# A nanobody against the N-terminal domain of an ATP synthase delta/epsilon subunit

A single lysine stands out among the nonpolar, small polar and acidic residues of this largely β-stranded site. The target was the ATP synthase F1 complex delta/epsilon subunit N-terminal domain-containing protein, and the binder a 125-residue nanobody. None of these binders was made or assayed; all structures and binding effects are computed predictions.

Target sequence: MHLEIVTPEASLVSGEVESVTVPGANGPFQMLNNHAAIVSTLVKGEVKFLGNPSIAEGYENKLSKDKDGKWVMEINSGTVQMADNKIIVLAD

Starting nanobody: EVQLVESGGGLVQPGGSLRLSCAASGVDSEIVISGWFRQAPGKGREFVATHPSVGSLVRTNYADSVKGRFTISRDNAGNSVYLQMNSLRAEDTAVYYCLFVSDDPDDPSKYAKYWGQGTQVTVSS

Folding the sequences together gives this model.
């Protein structure tokens, strides 16, 4: 599935991933292929994703990897939308 | 060619109101997210409001600093997004940027993102 993470400064992350976990208002939740359409508010927390998407040049220090090989990015707030195996996260 | 035209900025007294508009033209795919971000002097850009929609699913989202004062809306016919700003405060002074997101016309597995050039809002006591 395709993940897009957009911040006010850049289209930070773009590419294919196997899973995405986001900090929903009622706790973290994971999205996988063929997940039902969803729109959700995101709170302060971590966005995690498994895969090798493109990361905007010069912004690699905004991301880290955990022990399971997932990319991790901290956000303060945002919005996630998933439909048709495409995910966009708008975050700050 | 996609063009975004922002309007409605200006100078206003505290407690006043402004309505920002952003119109997109040349977008051939359905716009799936519209939003507003702002950048105050000497600060980074910050999230203000989004209007994501997927079929009939719509859930507007607002930064905590603007909840109850700002309302995002969208023109169903015209690919326009609006930001009604009420009870304006000095800390709302910023350049406001609109964002549209559509399916990528060259790769339908991706999104295309379009940013406006910004409109100045100044709230002065």
């Amino acid at each position: 599935m395709h993940l897009e993470i957009v911040t006010p400064e850049a289209s930070l992350v773009s590419g294919e991933v196997e899973s995405v976990t986001v900090p929903g208002a009622n706790g973290p939740f994971q999205m996988l292929n063929n997940h039902a359409a969803i729109v959700s508010t995101l709170v302060k927390g971590e966005v995690k994703f498994l895969g090798n998407p493109s990361i905007a040049e010069g912004y690699e220090n905004k991301l880290s990897k955990d022990k399971d090989g997932k990319w991790v990015m901290e956000i303060n707030s945002g919005t996630v939308q998933m439909a048709d195996n495409k995910i966009i996260v708008l975050a700050d | 060619e996609v063009q975004l035209v922002e309007s409605g900025g200006g100078l206003v007294q505290p407690g006043g109101s402004l309505r920002l508009s952003c119109a997109a033209s040349g977008v051939d795919s359905e716009i799936v997210i519209s939003g507003w971000f702002r950048q105050a002097p000497g600060k980074g850009r910050e999230f203000v409001a989004t209007h994501p929609s997927v079929g009939s699913l719509v859930r507007t989202n607002y930064a905590d600093s603007v909840k109850g004062r700002f309302t995002i809306s969208r023109d169903n016919a015209g690919n326009s997004v609006y930001l009604q700003m009420n009870s304006l405060r000095a800390e709302d002074t910023a350049v406001y940027y609109c964002l549209f997101v559509s399916d990528d016309p060259d790769d339908p597995s991706k999104y295309a993102k379009y940013w406006g050039q910004g409109t100045q809002v100044t709230v002065s006591s």

Residues are numbered sequentially along each chain, not by an antibody scheme. In the starting model, CDR3 met the target's lysine, K86, along with H2, E4, V6, I88 and L90. CDR2 lay across target A37, V39, T79 and Q81, and framework residues surrounded target P8. All substitutions were in the binder. Each variant was built on, and compared with, the best design to that point, termed the incumbent.

## CDR2 and CDR3 across the target strands

V32L, R59F and D103N together gave a binder likely on par with the incumbent, and were not retained. In CDR1, L32 grazed target Q81 as valine had, and in CDR2, F59 took over the arginine's packing against target V39. In CDR3, N103 replaced the salt bridge to target K86 with a hydrogen bond, suggesting that a neutral acceptor could serve there, at least in this combination.

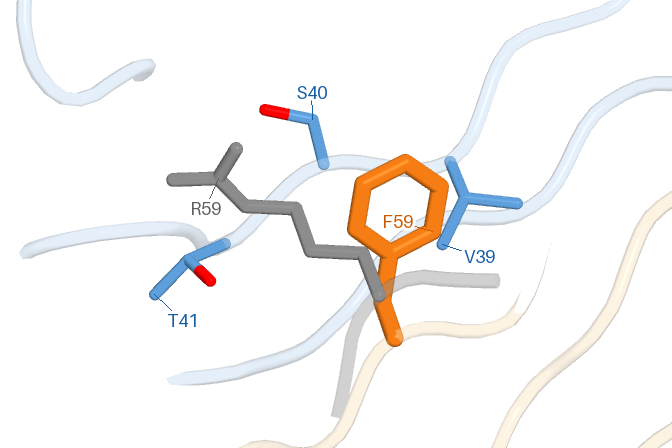
R59F near target V39, S40 and T41, with the old side chain gray, the new one orange and target residues blue. In every panel, a dashed line is a polar contact in that particular model; the description keeps to bonds found in a majority of the models.

For the variant carrying P52Y, D103G and S109L, predicted affinity was far lower than the incumbent's. P52 had rested against target V39 and T79, D103 had paired with K86, and S109 had only skimmed H2 and K86. The new complex could not be modelled reliably. A bulky tyrosine may have crowded CDR2, and glycine has no side chain to offer the lysine, but these effects were not separated.

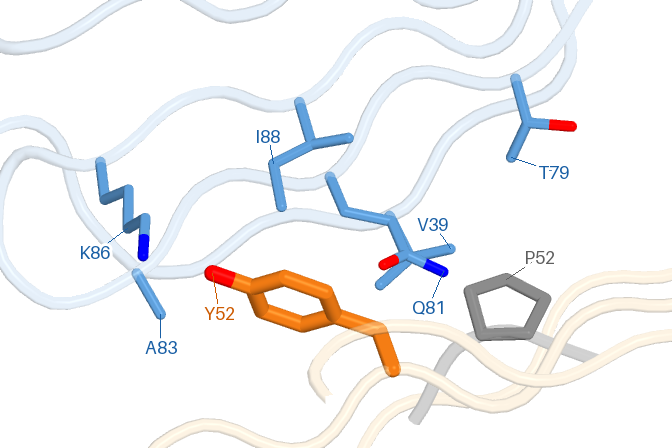
P52Y with target V39, T79, Q81, A83, K86 and I88.

Once K113R was introduced, the nanobody became a weaker binder in the prediction. This CDR3 lysine had lain along target E4 and V6 and formed a salt bridge with E4, whereas the arginine variant had no dependable placement. Since the charge was conserved, the broader guanidinium group may have suited the site less well than a slender lysine.

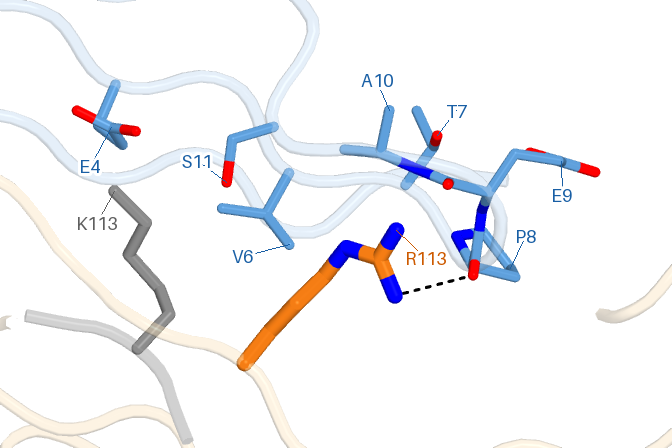
K113R with target E4, V6, T7, P8, E9, A10 and S11.

L57K in CDR2 likely made a poorer binder than the incumbent. Leucine had covered target A37, but lysine found no lasting partner, and binder P52, R59 and N61 also lost contacts with target T79 or V39. An alanine methyl offers nothing to a charged amine, so removing the nonpolar contact plausibly loosened this part of the loop.

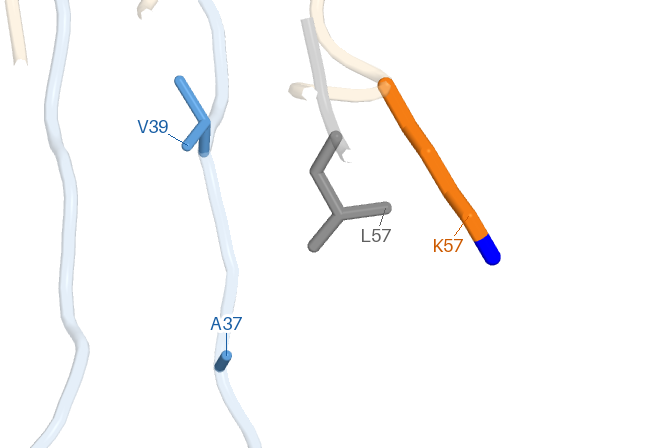
L57K beside target A37 and V39.

## The surface around target K86, I88 and E4

The variant with V32K, D106R and Y111V had higher predicted affinity and became the incumbent. Where V32 had only brushed target Q81, the longer K32 lay against Q81 and I88 and formed a salt bridge with D84, though it approached the like-charged K86. In CDR3, Y111 had contacted target K86, I87 and I88 and hydrogen-bonded to the K86 backbone; the smaller V111 sat against E4 and I88. Position 106 made no persistent contact before or after. Binder S53 also gained a backbone hydrogen bond to target Q81. The gain could not be assigned to any one substitution.

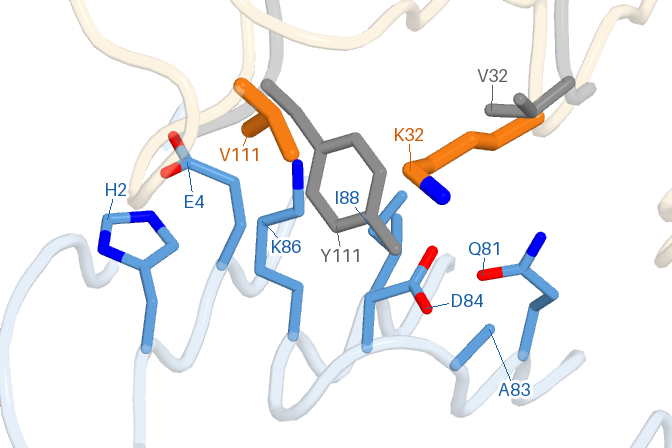
Y111V and V32K with target H2, E4, Q81, A83, D84, K86 and I88.

With R59K and K113I introduced, the modelled binding became weaker. R59 had lain against target V39 and S40, while lysine scarcely reached V39. I113 kept the contact with target V6 but gave up S11 and the salt bridge to E4. Both side chains were shortened, and the new hydrogen bonds made by binder N61 and S109 apparently did not compensate.

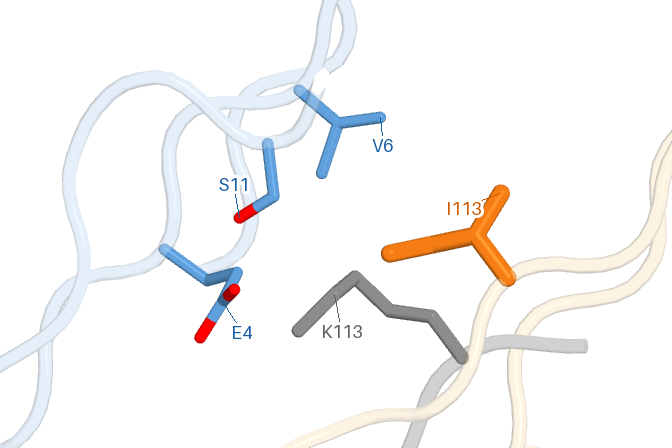
K113I with target E4, V6 and S11.

S109L alone yielded what was likely a poorer binder than the incumbent. Serine had been marginally in contact with target H2 and K86, and leucine made a backbone hydrogen bond to H2. However, binder V54 lost its contact with target A37, and K113 its packing against E4. A small shift of the whole binder may have outweighed the local gain in this background.

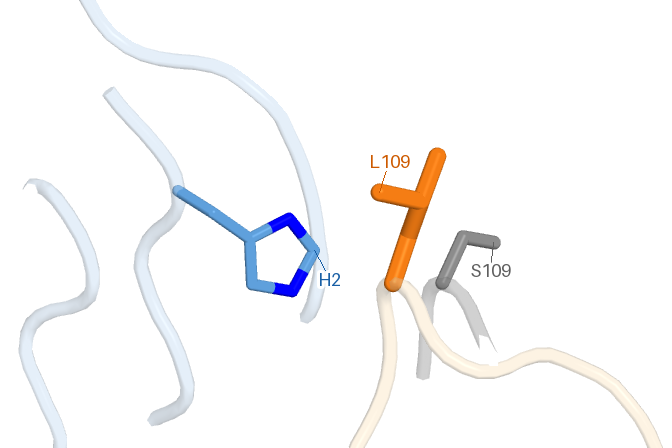
S109L beside target H2, with the old binder superposed on the new pose.

Predicted affinity for the S53A and D103S variant was far lower, and its binding mode was left uncertain. The hydrogen bond from S53 in CDR2 to target Q81 had used the backbone, which alanine could in principle still supply. Serine at 103 is neutral and shorter than aspartate or asparagine, so a failure to reach target K86 was a plausible, though unisolated, cause.

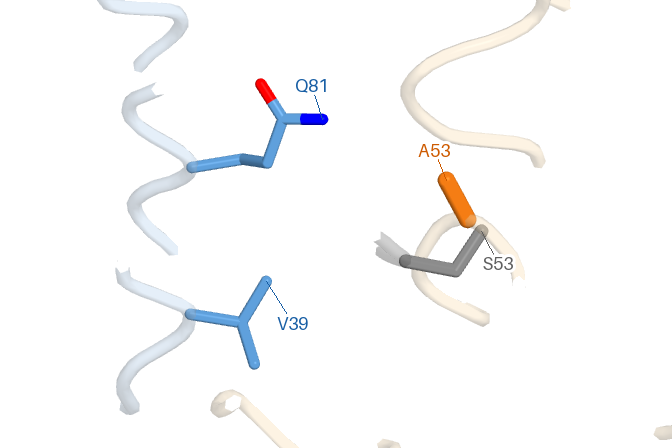
S53A near target V39 and Q81, with the variant superposed on the earlier design's pose.

## The nonpolar patches at target V39, I88 and L90

After V54I, L57V and L99Q, the nanobody was predicted to be a much weaker binder. In CDR2, V54 had contacted target A37, Q81 and A83, and L57 had lightly touched A37 and V39. In CDR3, L99 had rested on target L90. No trustworthy complex emerged. Setting a polar amide against a leucine may have been costly, but the reshaped CDR2 side chains could also have contributed.

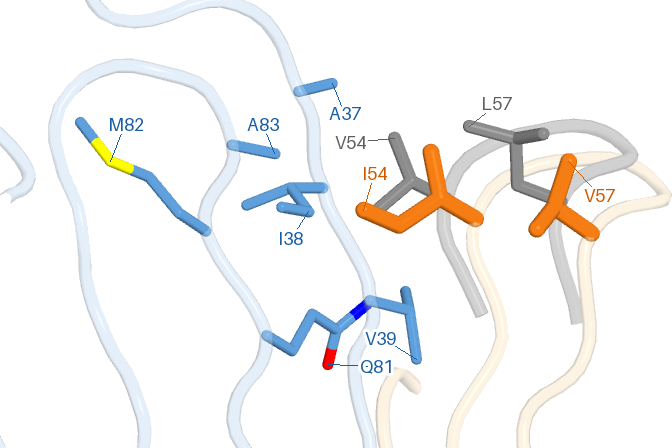
V54I and L57V with target A37, I38, V39, Q81, M82 and A83.

S53D, V54A and R59Y in CDR2 likely produced a poorer binder than the incumbent. D53 lost the backbone hydrogen bond to target Q81 and remained only at its fringe. A54 kept none of the valine's contacts, and Y59 retained target V39 but not S40. The loop's hold was reduced at each position, leaving the responsible substitution unidentified.

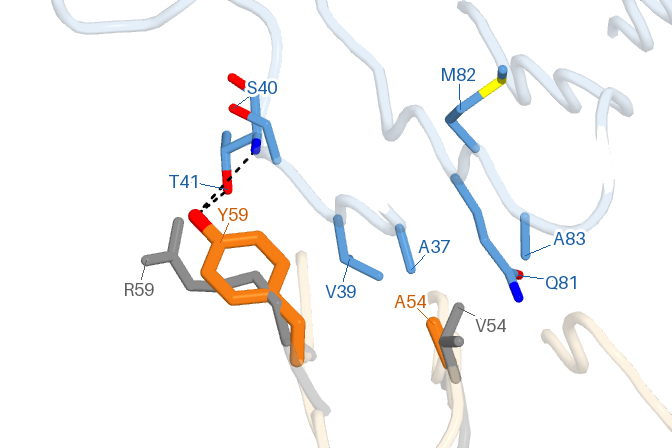
V54A and R59Y with target A37, V39, S40, T41, Q81, M82 and A83.

The K32L, S56P and V111T variant had far lower computed affinity, with no credible docked arrangement. Leucine could not reproduce the K32 salt bridge to target D84, and threonine put a hydroxyl where V111 had met target E4 and I88. S56 had no regular target partner, but proline could have altered the CDR2 backbone. Any of these might account for the result.

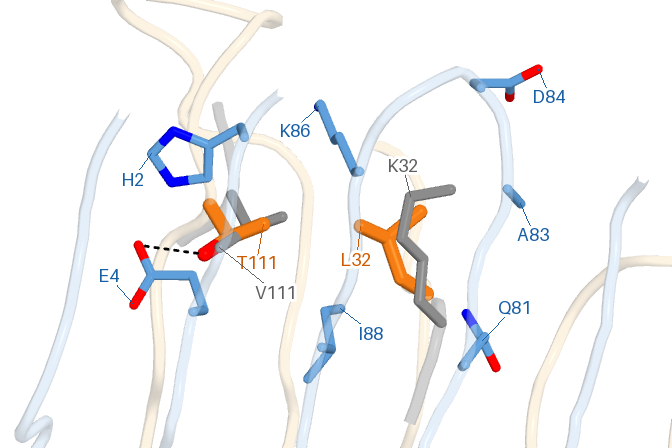
K32L and V111T with target H2, E4, Q81, A83, D84, K86 and I88.

Once V101M was introduced in CDR3, predicted binding became much weaker. Methionine kept the valine's contact with target I88 and extended to V6, while binder K32 lost I88 and V54 lost A37. The longer side chain may have pushed neighbouring loops away, although the contacts did not fully explain so large a drop.

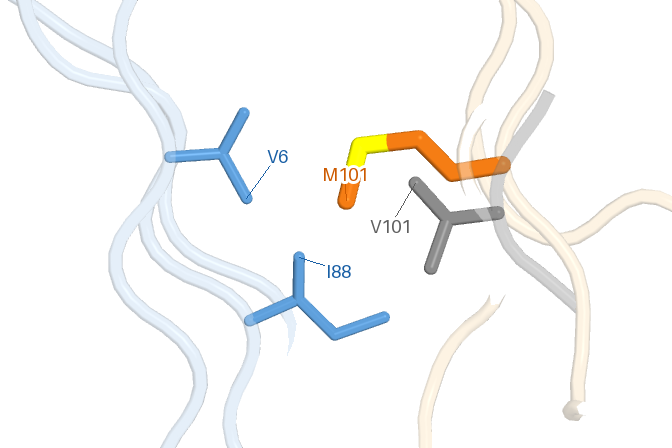
V101M with target V6 and I88.

P52A in CDR2 likely gave a better binder, and this variant became the incumbent. Proline had contacted target V39, T79 and Q81, whereas alanine met only V39. Binder V54 now reached V39 too, S109 made a backbone hydrogen bond to target H2, and K113 bonded to the backbone of target T7. The K32 salt bridge to target D84 was lost, as were contacts from binder R45 to P8 and V54 to A83. Removing the proline ring may have let the nanobody settle more favorably overall.

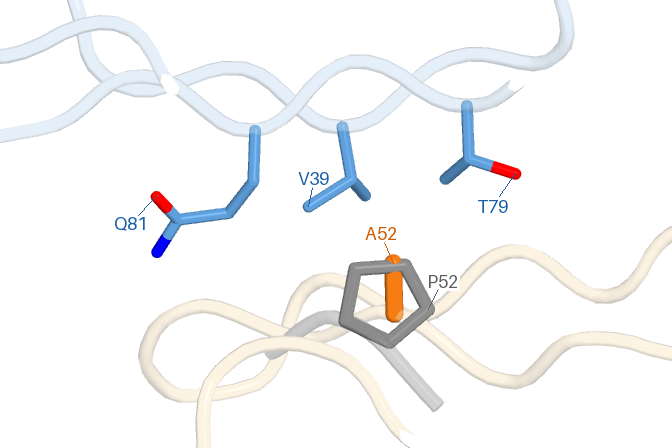
P52A with target V39, T79 and Q81.

For V54W, L57I and R59W together, expected affinity was far below the incumbent's. The original CDR2 residues had covered target A37, V39, S40 and Q81, but the variant could not be positioned with confidence. Two large indole rings may have been more than this surface could accommodate, and the effect of L57I remained unknown.

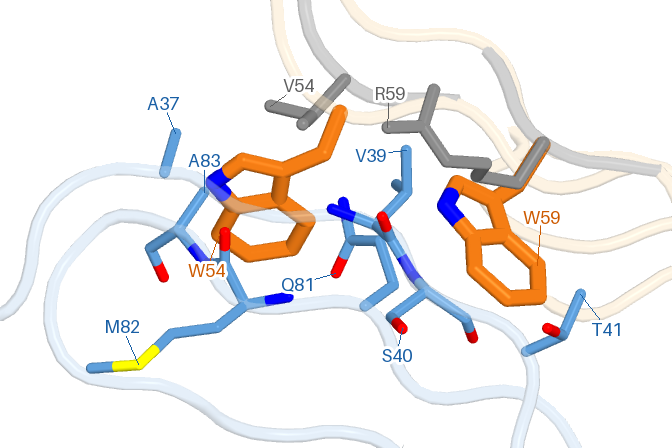
V54W and R59W with target A37, V39, S40, T41, Q81, M82 and A83, with the variant superposed on the earlier design's pose.

## The N-terminal strand and the CDR2 face

With D103E, K110E and V111S in CDR3, the nanobody became a weaker binder by prediction. E103 hardly met target K86, losing the salt bridge despite keeping its charge. K110 had lain against target E4; E110 kept the backbone bond to K86 and gained a hydrogen bond to S14, but brought a like charge near E4. S111 exchanged packing against target E4 and I88 for hydrogen bonds to E4 and K86. Binder K113 and W115 also lost their bonds to the target backbone at T7 and P8. The new polar contacts apparently did not repay these costs.

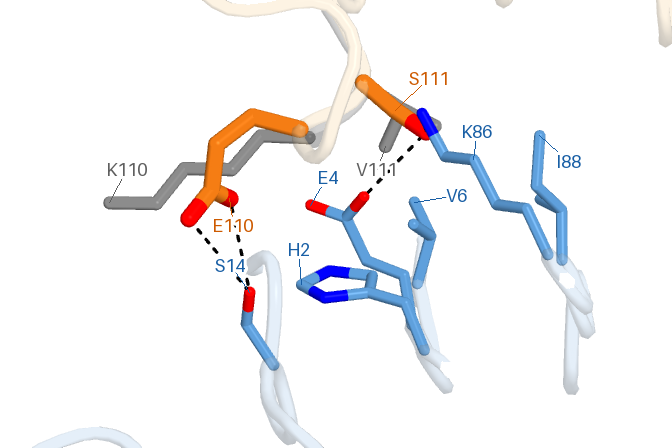
K110E and V111S with target H2, E4, V6, S14, K86 and I88.

V54A with S109L likely made a better binder, and the pair was carried into a new incumbent. A54 gave up target A37 and V39 but stayed against Q81. L109 kept the serine's backbone hydrogen bond to target H2, added one to K86, and laid its side chain against H2. Each substitution had earlier appeared in a variant predicted to be poorer, so the benefit presumably depended on their pairing or on the A52 background.

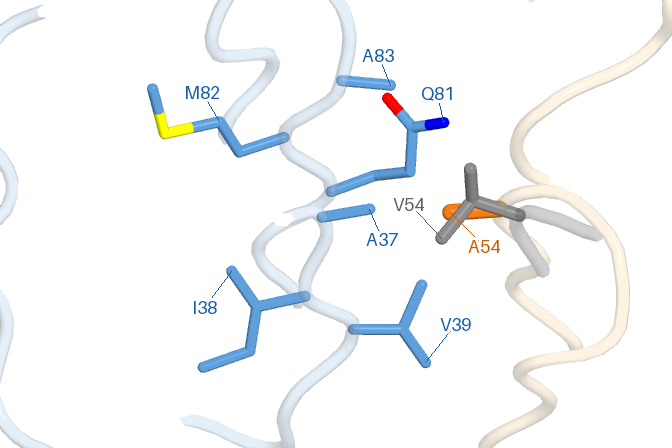
V54A with target A37, I38, V39, Q81, M82 and A83.

The A52I and L99W variant had far lower predicted affinity. I52 spread from target V39 onto T79, V80 and Q81, and W99 from L90 onto V6 and P8. Meanwhile, binder I33 lost target Q81, T50 lost its hydrogen bond to T79, and K113 lost its bond to the P8 backbone. The added bulk probably displaced well-fitted contacts, though neither substitution was tried alone.

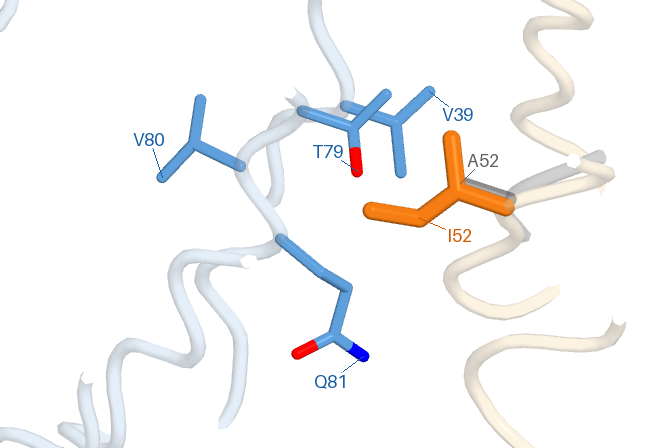
A52I with target V39, T79, V80 and Q81.

Once V58T was introduced in CDR2, modelled binding became neither tighter nor weaker, and the incumbent stood. Valine and threonine, which are similar in shape, both just grazed target V39. Exchanging a methyl for a hydroxyl seemed to matter little at this peripheral position.

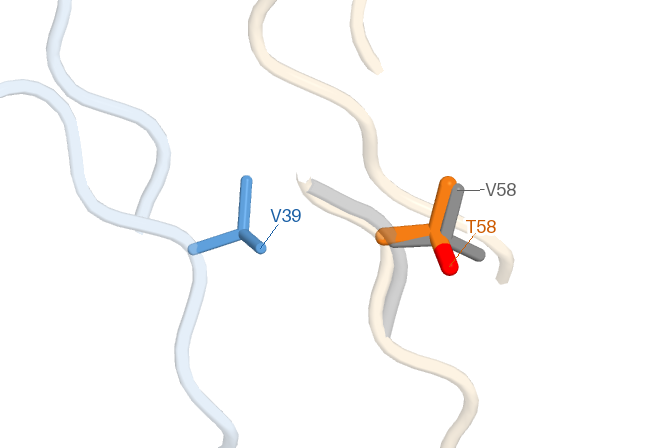
V58T beside target V39.

E30P with V58T was likely on par with the incumbent and was not adopted. Position 30 in CDR1 made no sustained target contact as glutamate or proline, and T58 again only skimmed target V39. Neither the lost charge nor the stiffer backbone appeared to affect the interface.

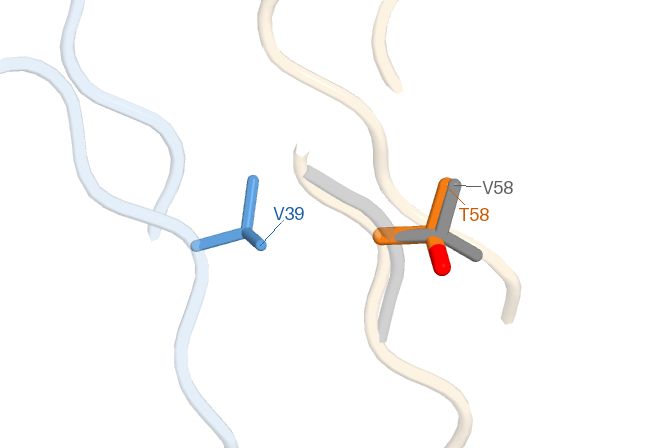
V58T, from the variant also substituted in CDR1, beside target V39.

## The whole interface

The best design carried V32K, P52A, V54A, D106R, S109L and Y111V. It was predicted to bind far better than the starting nanobody, although its interface was modelled with only moderate confidence.

Final nanobody: EVQLVESGGGLVQPGGSLRLSCAASGVDSEIKISGWFRQAPGKGREFVATHASAGSLVRTNYADSVKGRFTISRDNAGNSVYLQMNSLRAEDTAVYYCLFVSDDPRDPLKVAKYWGQGTQVTVSS

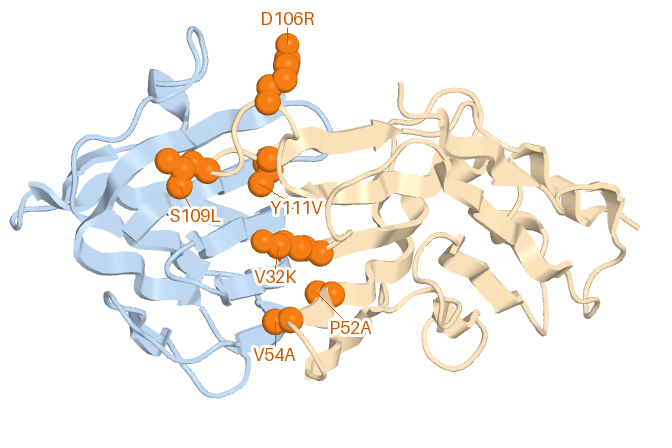
The final complex, with the target pale blue, the binder pale orange and side chains that differ from the start shown as orange spheres.

Around target K86, the predictions favor aspartate at binder position 103, supported by backbone hydrogen bonds from positions 108 to 110. Asparagine was tolerated in one combination, whereas glycine, serine and glutamate appeared only in poorer variants. Along the N-terminal strand, they favor lysine at 113, lying over target V6 and bonding to the backbone at T7, P8 and A10, with framework F37 and W115 against P8. Lysine at 110, rather than an acid, suits the neighbourhood of target E4.

Over target I88 and L90, the models favor moderately sized aliphatic groups: I33, L99, V111 and the stem of K32, with valine rather than methionine at 101. On the CDR2 face, they favor alanine at 52 against target V39, leucine at 57 on A37, arginine at 59 across V39 and S40, and hydrogen bonds from T50 to T79 and from the S53 backbone to Q81. A54 and L109 were favored only together, with A52 present, while positions 30 and 58 tolerated the changes tried. The predictions argue against charge at 57, arginine at 113 and added bulk at 101, and, less directly, against large side chains at 52, 54 and 99, even where these would touch more of the target.